Substitutions in a minibinder against a Planococcaceae core-binding domain protein

The target, a core-binding (CB) domain-containing protein from Planococcaceae, or possibly one domain of it: MLGGYEAYRLKEGISPVTLVTELELLKAFVRFVNLRNNKQLEPYEIKPADVRAFLDQEKDKGLKASTVKRKMYHIRQYFHYLWKVGKVPVDFMPKFEYELVIEKQPATLLYADFAKEKRKVLQYPTLALNAKLYFLFAMAGFRMREIERLQSKHFRDLGDRIEMNFVTSQDVFWQLIFEDSAEVAVIVQAMERALFREHDYLVASDKKYGPDYLRNNMKEIYLGLTSLLPKRFKTEEVRMAYIYDLYKVQEKSFDEMVELLGVTPMSLTSALKLVFESYK

The starting design, a 72-residue minibinder: SIEEKLKKLLEMVKEGAPKNDIYDLGSEIEDEMGDNFALEALLKDIYIGAFDNEELAEEIEDIIEGYKERQQ

Here is the predicted structure of the unmutated complex.
């Protein structure tokens, strides 16, 4: 049943590691369907019910839905091969439906867990300014692709507060006020540092800025932050937690959240759907 | 379509395309699709070296499936 499949996949240029994994799964699948049907099946005798029963068995073992879905993908590739070489008259797998609820684990991260560390992080004497800035903006809902674009010209020092005016890649005007004295101090320090550089970028080095700096230095920034925080600092999880906090704890309206996050209404709708899936 | 761009992103990752090309297409998809925290994480994590190409492909496949489910 599997004799030609290995050669077929090698001819397609699959990596040896992936192929070993595929073959072990397919051997288990073939063994299962033969046992279930109490005989050695020909490929054309395998029914959708056999595939469903195998996936049900894998799910009943307590495997994650994503793992079961990957097994289904490999079986789908196998049946495509069987159809291509004439071993089955019809490939039923493209229309095969198997209901998997991909359960996202409830988010255990609360925004408050990071917010209570904010002043410690921003005022930590040996933490690099670029790491402080990344933390500050990530806590305000910025993504890496916004943070890499921030320049001194986007910020106005009003003394006791900082006004940000920024235009997103979606042409959304984003205005924020930073009033926390620790945040103000960090932003002012970055603006003053930029006066001595040949560019205006906040999260940068003397000679590298924008995409050339932040993308290439993310690992160093994360190591610096992780050394001070009880959890690994994952900006996407922090942003999800922030959106949940705005909605459920702070009770902001949809329109207020659009303004605070600098997003389109469509983007916020998408985010809230995902947040509610995670924070159920 | 967004689904077609996601499938192109999947093929780029499987082929080992440059990280910046993956990031640029992924950012375009984000602007069109709206927020997706898994995609946001992927676009950051490719620079941290947290995934190999097979793991990145699996993450994109999960994003595609989730997108299709939410379109119903």
């Amino acid at each position: 049943m599997l004799g030609g499949y290995e050669a077929y996949r090698l001819k397609e240029g699959i990596s040896p590691v992936t192929l070993v994994t595929e073959l072990e799964l397919l051997k288990a699948f073939v063994r299962f369907v033969n046992l279930r049907n109490n005989k050695q099946l020909e490929p054309y005798e395998i029914k959708p019910a056999d595939v469903r029963a195998f996936l049900d068995q894998e799910k009943d073992k307590g495997l994650k839905a994503s793992t079961v879905k990957r097994k289904m993908y490999h079986i789908r590739q196998y049946f495509h091969y069987l159809w291509k070489v004439g071993k089955v008259p019809v490939d039923f797998m493209p229309k095969f439906e198997y209901e998997l609820v991909i359960e996202k684990q409830p988010a255990t991260l609360l925004y408050a867990d990071f917010a209570k560390e904010k002043r410690k992080v921003l005022q930590y004497p040996t933490l690099a300014l670029n790491a402080k800035l990344y933390f500050l903006f990530a806590m305000a809902g910025f993504r890496m692709r916004e943070i890499e674009r921030l320049q001194s010209k986007h910020f106005r020092d009003l003394g006791d507060r900082i006004e940000m005016n920024f235009v997103t890649s979606q042409d959304v005007f984003w205005q924020l006020i930073f009033e926390d004295s620790a945040e103000v101090a960090v932003i002012v320090q970055a603006m003053e540092r930029a006066l001595f550089r040949e560019h205006d970028y906040l999260v940068a080095s003397d000679k590298k800025y924008g995409p050339d700096y932040l993308r290439n230095n993310m690992k160093e920034i994360y190591l610096g932050l992780t050394s001070l925080l009880p959890k690994r600092f994952k900006t996407e999880e922090v942003r999800m937690a922030y959106i949940y906090d705005l909605y459920k704890v702070q009770e902001k309206s949809f329109d207020e959240m659009v303004e605070l996050l600098g997003v389109t209404p469509m983007s916020l709708t998408s985010a809230l759907k995902l947040v509610f899936e995670s924070y159920k | 379509s967004i689904e077609e761009k996601l499938k192109k992103l999947l093929e780029m990752v499987k082929e080992g395309a440059p990280k910046n090309d993956i990031y640029d297409l992924g950012s375009e998809i984000e602007d069109e699709m709206g927020d997706n925290f898994a995609l946001e994480a992927l676009l950051k994590d490719i620079y941290i070296g947290a995934f190999d190409n097979e793991e990145l492909a699996e993450e994109i496949e999960d994003i595609i499936e989730g997108y299709k489910e939410r379109q119903q």

The site was mostly helical and rich in arginine. Binder helix 2 lay against target R143, R145 and R215 and reached the loop carrying S169 and Q170. Binder helix 3 met target E236 and R239, along with a hydrophobic patch around M240, I243 and L274, while helix 4 reached target R70. All structures and effects on binding described here were computed, and none was tested experimentally.

Trial 1. Incorporating A50→E was predicted to boost affinity. The alanine, in a binder loop, had made no steady contact, whereas the glutamate just grazed target T67 and R232. Elsewhere, binder F51 settled against target K64, binder E55 gained a hydrogen bond to target T67, and binder D45 no longer sat close to the like charge of target E236. An acid probably suited these basic surroundings, although its own contacts were so light that the gain may have come from the other adjustments. This design became the parent.

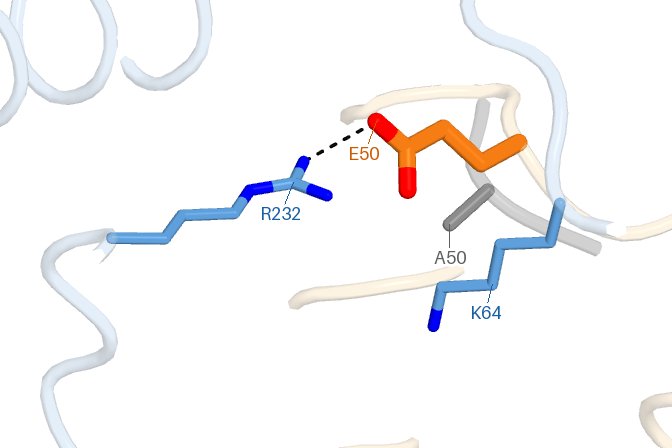
Binder A50→E near target K64 and R232, with the old binder laid onto the new pose, the old side chain gray, the new one orange and target residues blue. Dashes in these pictures mark polar contacts in a single prediction; a bond that most other predictions lack is treated as absent in the text.

Trial 2. With D31→S in helix 2, the binder was modelled to hold the target far more loosely. The aspartate had formed a salt bridge with target R145, hydrogen-bonded to S169 and rested against Q170. Serine kept only the backbone hydrogen bond to target Q170. Binder S27, F51 and E54 also lost their contacts with target R145, K64 and R70, respectively. A small neutral hydroxyl apparently could not replace a carboxylate that served both an arginine and a serine. The parent kept D31.

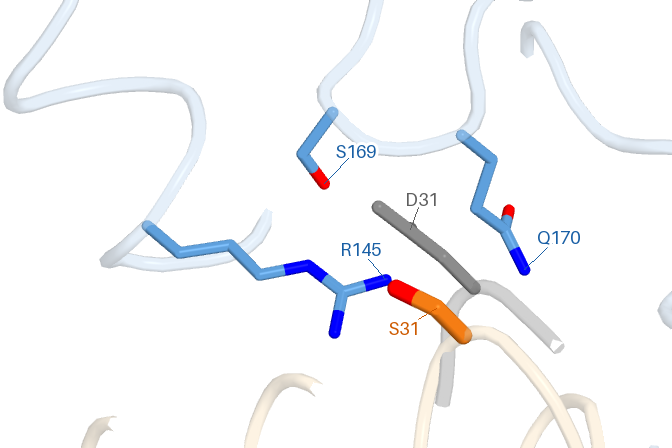
Binder D31→S with target R145, S169 and Q170.

Trial 3. With Y23→R in place, the binder was expected to bind much worse. In the parent, this helix 2 tyrosine lay against target R145 and R215 and hydrogen-bonded to the R145 backbone. The variant could not be placed reliably on the target, so there were no new contacts to read. A likely explanation was that an aromatic ring can lie along arginine side chains, whereas another arginine would repel them. The substitution was dropped.

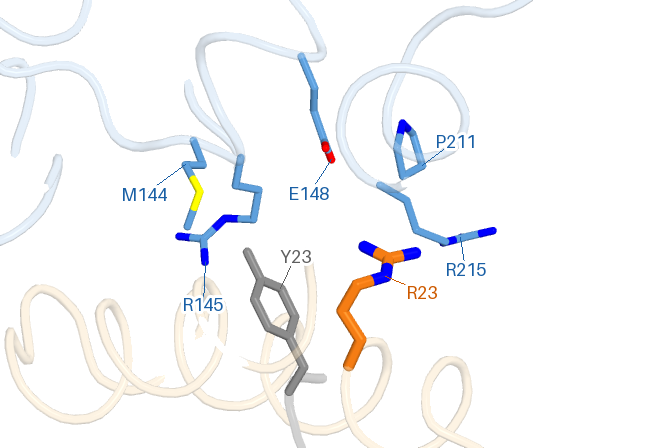
Binder Y23→R with target M144, R145, E148, P211 and R215.

Trial 4. Incorporating F37→Y in helix 3 sharply reduced predicted affinity. Phenylalanine had nestled among target R239, M240, I243, A271, L274 and V275. Tyrosine kept M240 but otherwise lay against target P106, E236 and E237. Binder D24 gained a salt bridge with target R215, while binder D35, Y47 and E54 lost contacts with target S267, R215 and R70, respectively. Burying a hydroxyl without a partner is costly, which may explain why the ring left most of the hydrophobic patch. F37 stayed.

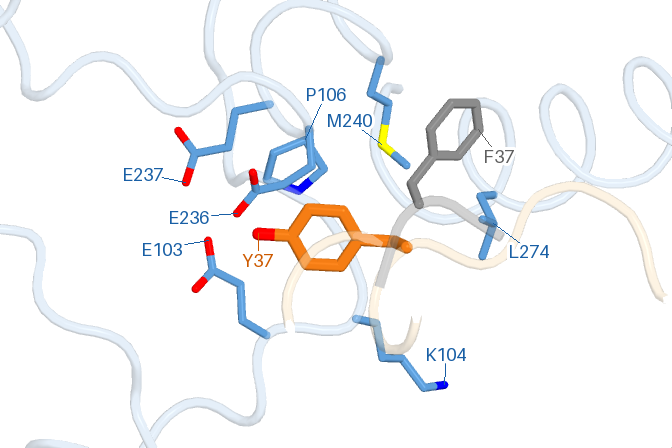
Binder F37→Y with target residues including P106, E236, E237, M240 and L274.

Trial 5. For D31→F, the prediction was much looser binding. The modelling gave no trustworthy arrangement of the complex. Phenylalanine has neither the charge that paired the parent's aspartate with target R145 nor a polar group to offer target S169. Together with the serine result, this suggested that the position depended on the carboxylate, since both a small and a large neutral replacement fared badly. The parent was unchanged.

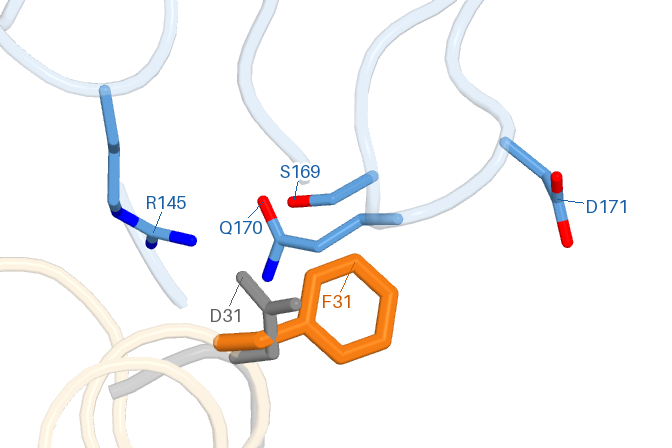
Binder D31→F, laid onto the parent's pose, with target R145, S169, Q170 and D171.

Trial 6. With F37→D in place, the binder was computed to bind far worse. Of the ring's former partners, aspartate touched only target L274, and it formed a salt bridge with target K104 as the binder shifted. Among other changes, binder D24 paired with target R215, but binder E40 lost its contacts with target R143 and R239, and binder K44 approached the like charge of target K234. As with tyrosine, added polarity seemed to cost more in hydrophobic packing than new contacts could repay. F37 was retained.

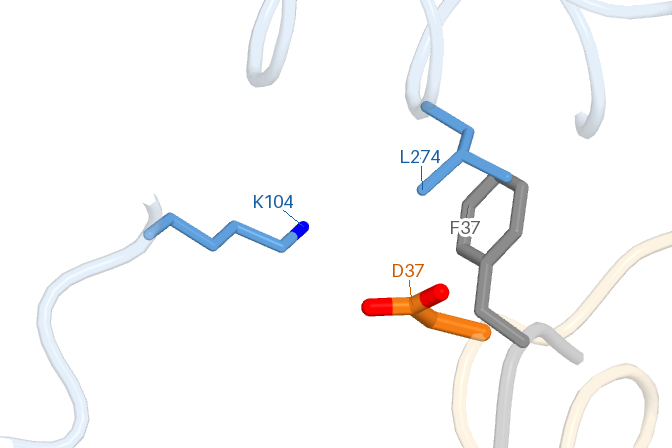
Binder F37→D with target K104 and L274, the old binder laid onto the new pose.

Trial 7. Incorporating E58→D in helix 4 raised predicted affinity. The glutamate had formed a salt bridge with target R70, and the aspartate kept that bridge while also packing against the arginine. Shortening the side chain by a methylene may have made the pairing snugger and less flexible. The design improved even though binder F51 and E55 lost their contacts with target K64 and T67, suggesting that those were dispensable. The new parent carried E50 and D58.

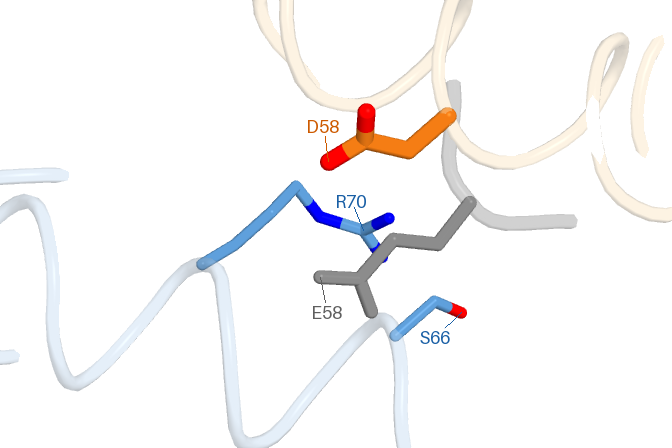
Binder E58→D with target S66 and R70.

Trial 8. With E40→Y in helix 3, the binder was predicted to hold the target much more loosely. The glutamate had sat against target R143 and E236 and formed a salt bridge with R239. No dependable binding geometry emerged for the variant. The rigid ring may have been too bulky for this polar space, though there were no contacts to confirm that. The substitution was set aside.

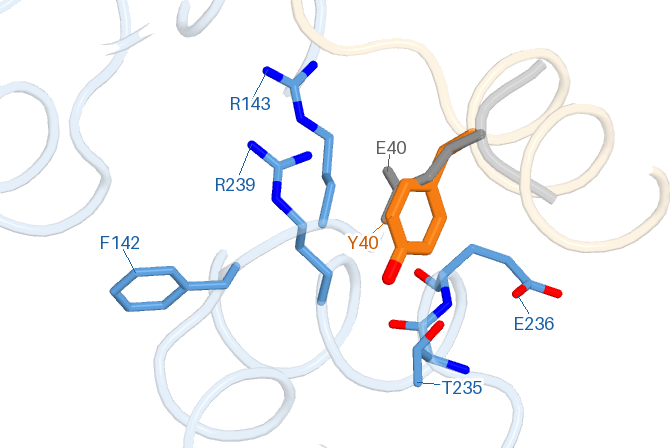
Binder E40→Y, laid onto the parent's pose, with target F142, R143, T235, E236 and R239.

Trial 9. With G34→L in the loop after helix 2, modelled binding was far worse. Glycine had only brushed target S267 and S270. Leucine packed against target M266, and its backbone hydrogen-bonded to S270. However, binder Y23 lost its hydrogen bond to the target R145 backbone, binder D35 its salt bridge with target R143, and binder K44 its packing against target M218. Making room for a side chain here seemed to disturb the wider interface. The parent kept G34.

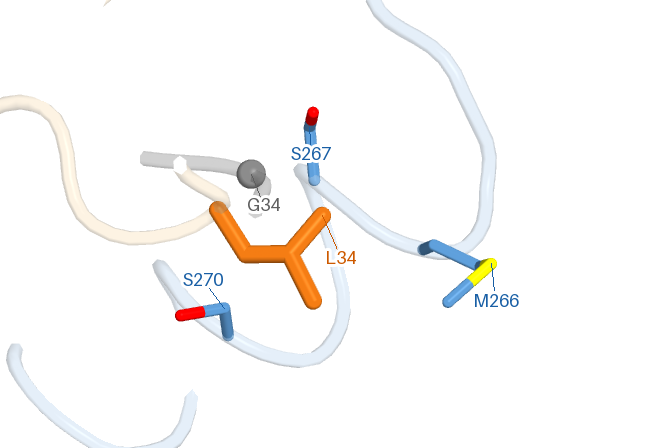
Binder G34→L with target M266, S267 and S270.

Trial 10. Incorporating E40→K was predicted to reduce affinity greatly. The variant had no reliable placement on the target, so the reason could only be inferred from the parent. There, the glutamate paired with target R239 and lay against R143. Reversing its charge would set a cation beside both arginines, a penalty that nearby target E236 apparently could not offset. The parent stood.

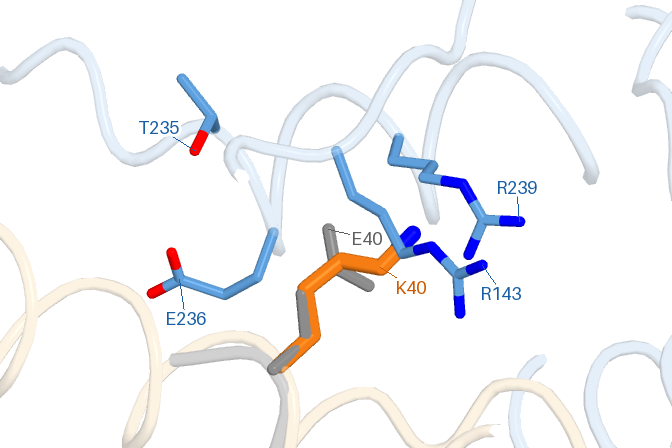
Binder E40→K, laid onto the parent's pose, with target R143, T235, E236 and R239.

Trial 11. For M33→K, at the end of helix 2, computed binding was much looser. Methionine had made only glancing contact with target S270, and the variant's position on the target was uncertain, so the contacts did not explain so large a loss. The methionine may have supported the binder's own fold, or an added positive charge may have been unwelcome near this basic site. M33 was kept.

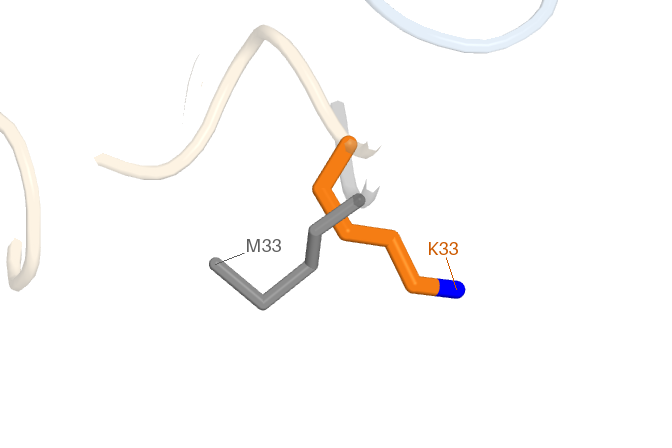
Binder M33→K, laid onto the parent's pose, with no target residue close enough to be drawn.

Trial 12. With Y23→I in place, the binder was expected to bind worse. Isoleucine still rested on target R215 but lost the tyrosine's packing and hydrogen bond at target R145. Binder S27 also lost contact with R145, and binder E30 and E40 lost their salt bridge and packing, respectively, with target R143. New contacts from binder K19 to the target R215 backbone, and from binder Y47 to target E148 and L214, did not make up the difference. Both substitutions at this position pointed to the value of a long aromatic side chain with a hydroxyl. Y23 remained.

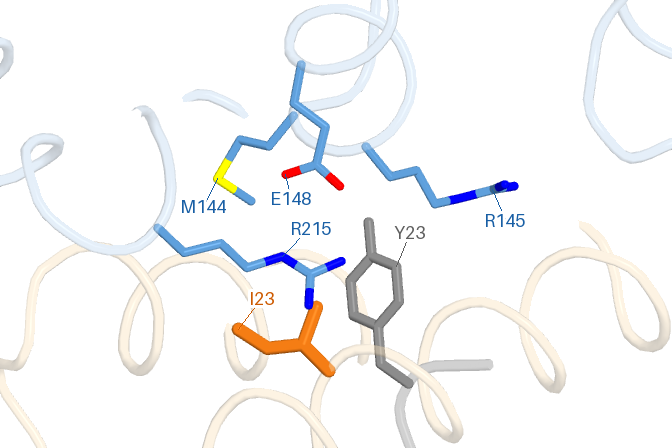
Binder Y23→I with target M144, R145, E148 and R215.

Trial 13. Incorporating E40→Q boosted predicted affinity. Glutamine kept the packing against target R143 but gave up the salt bridge with R239 and the contact with E236, so the contacts alone did not account for the gain. Removing a negative charge beside target E236 may have been worth more than the bridge. Glutamine would do that while keeping glutamate's shape, without the bulk of tyrosine or the positive charge of lysine. Q40 joined E50 and D58 in the parent.

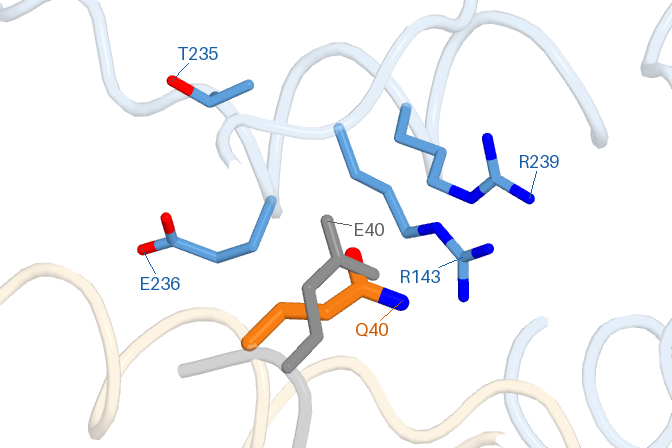
Binder E40→Q with target R143, T235, E236 and R239.

Trial 14. With G34→N, the binder was modelled to hold the target more loosely. Glycine had skimmed target M266, S267 and S270. Asparagine packed against M266 and S267 and made a backbone hydrogen bond to S270, while binder D35 lost its own backbone bond to that serine. Binder E30 gained packing against target R143. As with leucine, closer local contact came with a loss elsewhere, suggesting that this loop benefited from glycine's small size or backbone freedom. The substitution was not kept.

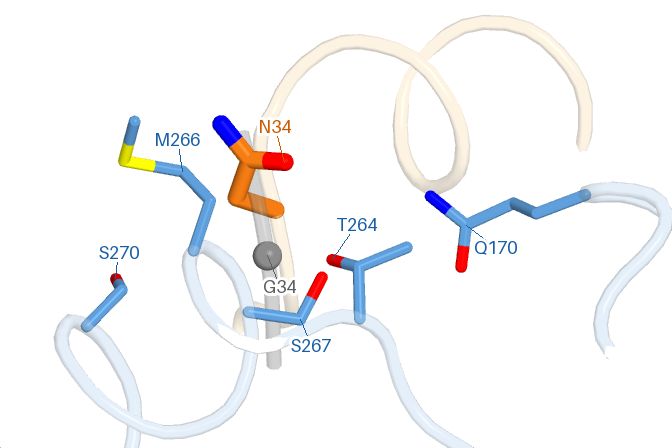
Binder G34→N with target Q170, T264, M266, S267 and S270.

The best design came from trial 13 and combined A50→E, E58→D and E40→Q. It was predicted to bind far better than the starting design, and its interface was modelled with confidence.

Its sequence: SIEEKLKKLLEMVKEGAPKNDIYDLGSEIEDEMGDNFALQALLKDIYIGEFDNEELADEIEDIIEGYKERQQ

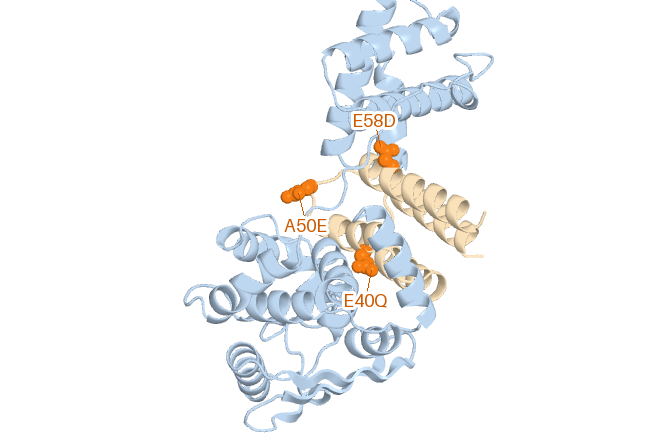
The whole final complex, with the target pale blue, the binder pale orange and the substituted side chains Q40, E50 and D58 as orange spheres.

Against this target, the predictions favored two aromatic anchors on the binder: a nonpolar phenylalanine at 37 for the patch around target M240, I243 and L274, and a tyrosine at 23 against target R145 and R215. They also favored acids facing the target's arginines, particularly binder D31 at R145, the short D58 at R70, and E50, which formed a salt bridge with R232 in the final model. Binder D24, E30, D35 and K44 made further salt bridges there, but were never varied.

Binder position 40, which faced both positive and negative charge, did best with neutral, medium-sized glutamine. The predictions argued against bulk or positive charge there, polarity at 37, loss of the acid at 31, arginine or isoleucine at 23, and lysine at 33. They also favored keeping glycine at 34, where larger residues added contacts yet weakened predicted binding.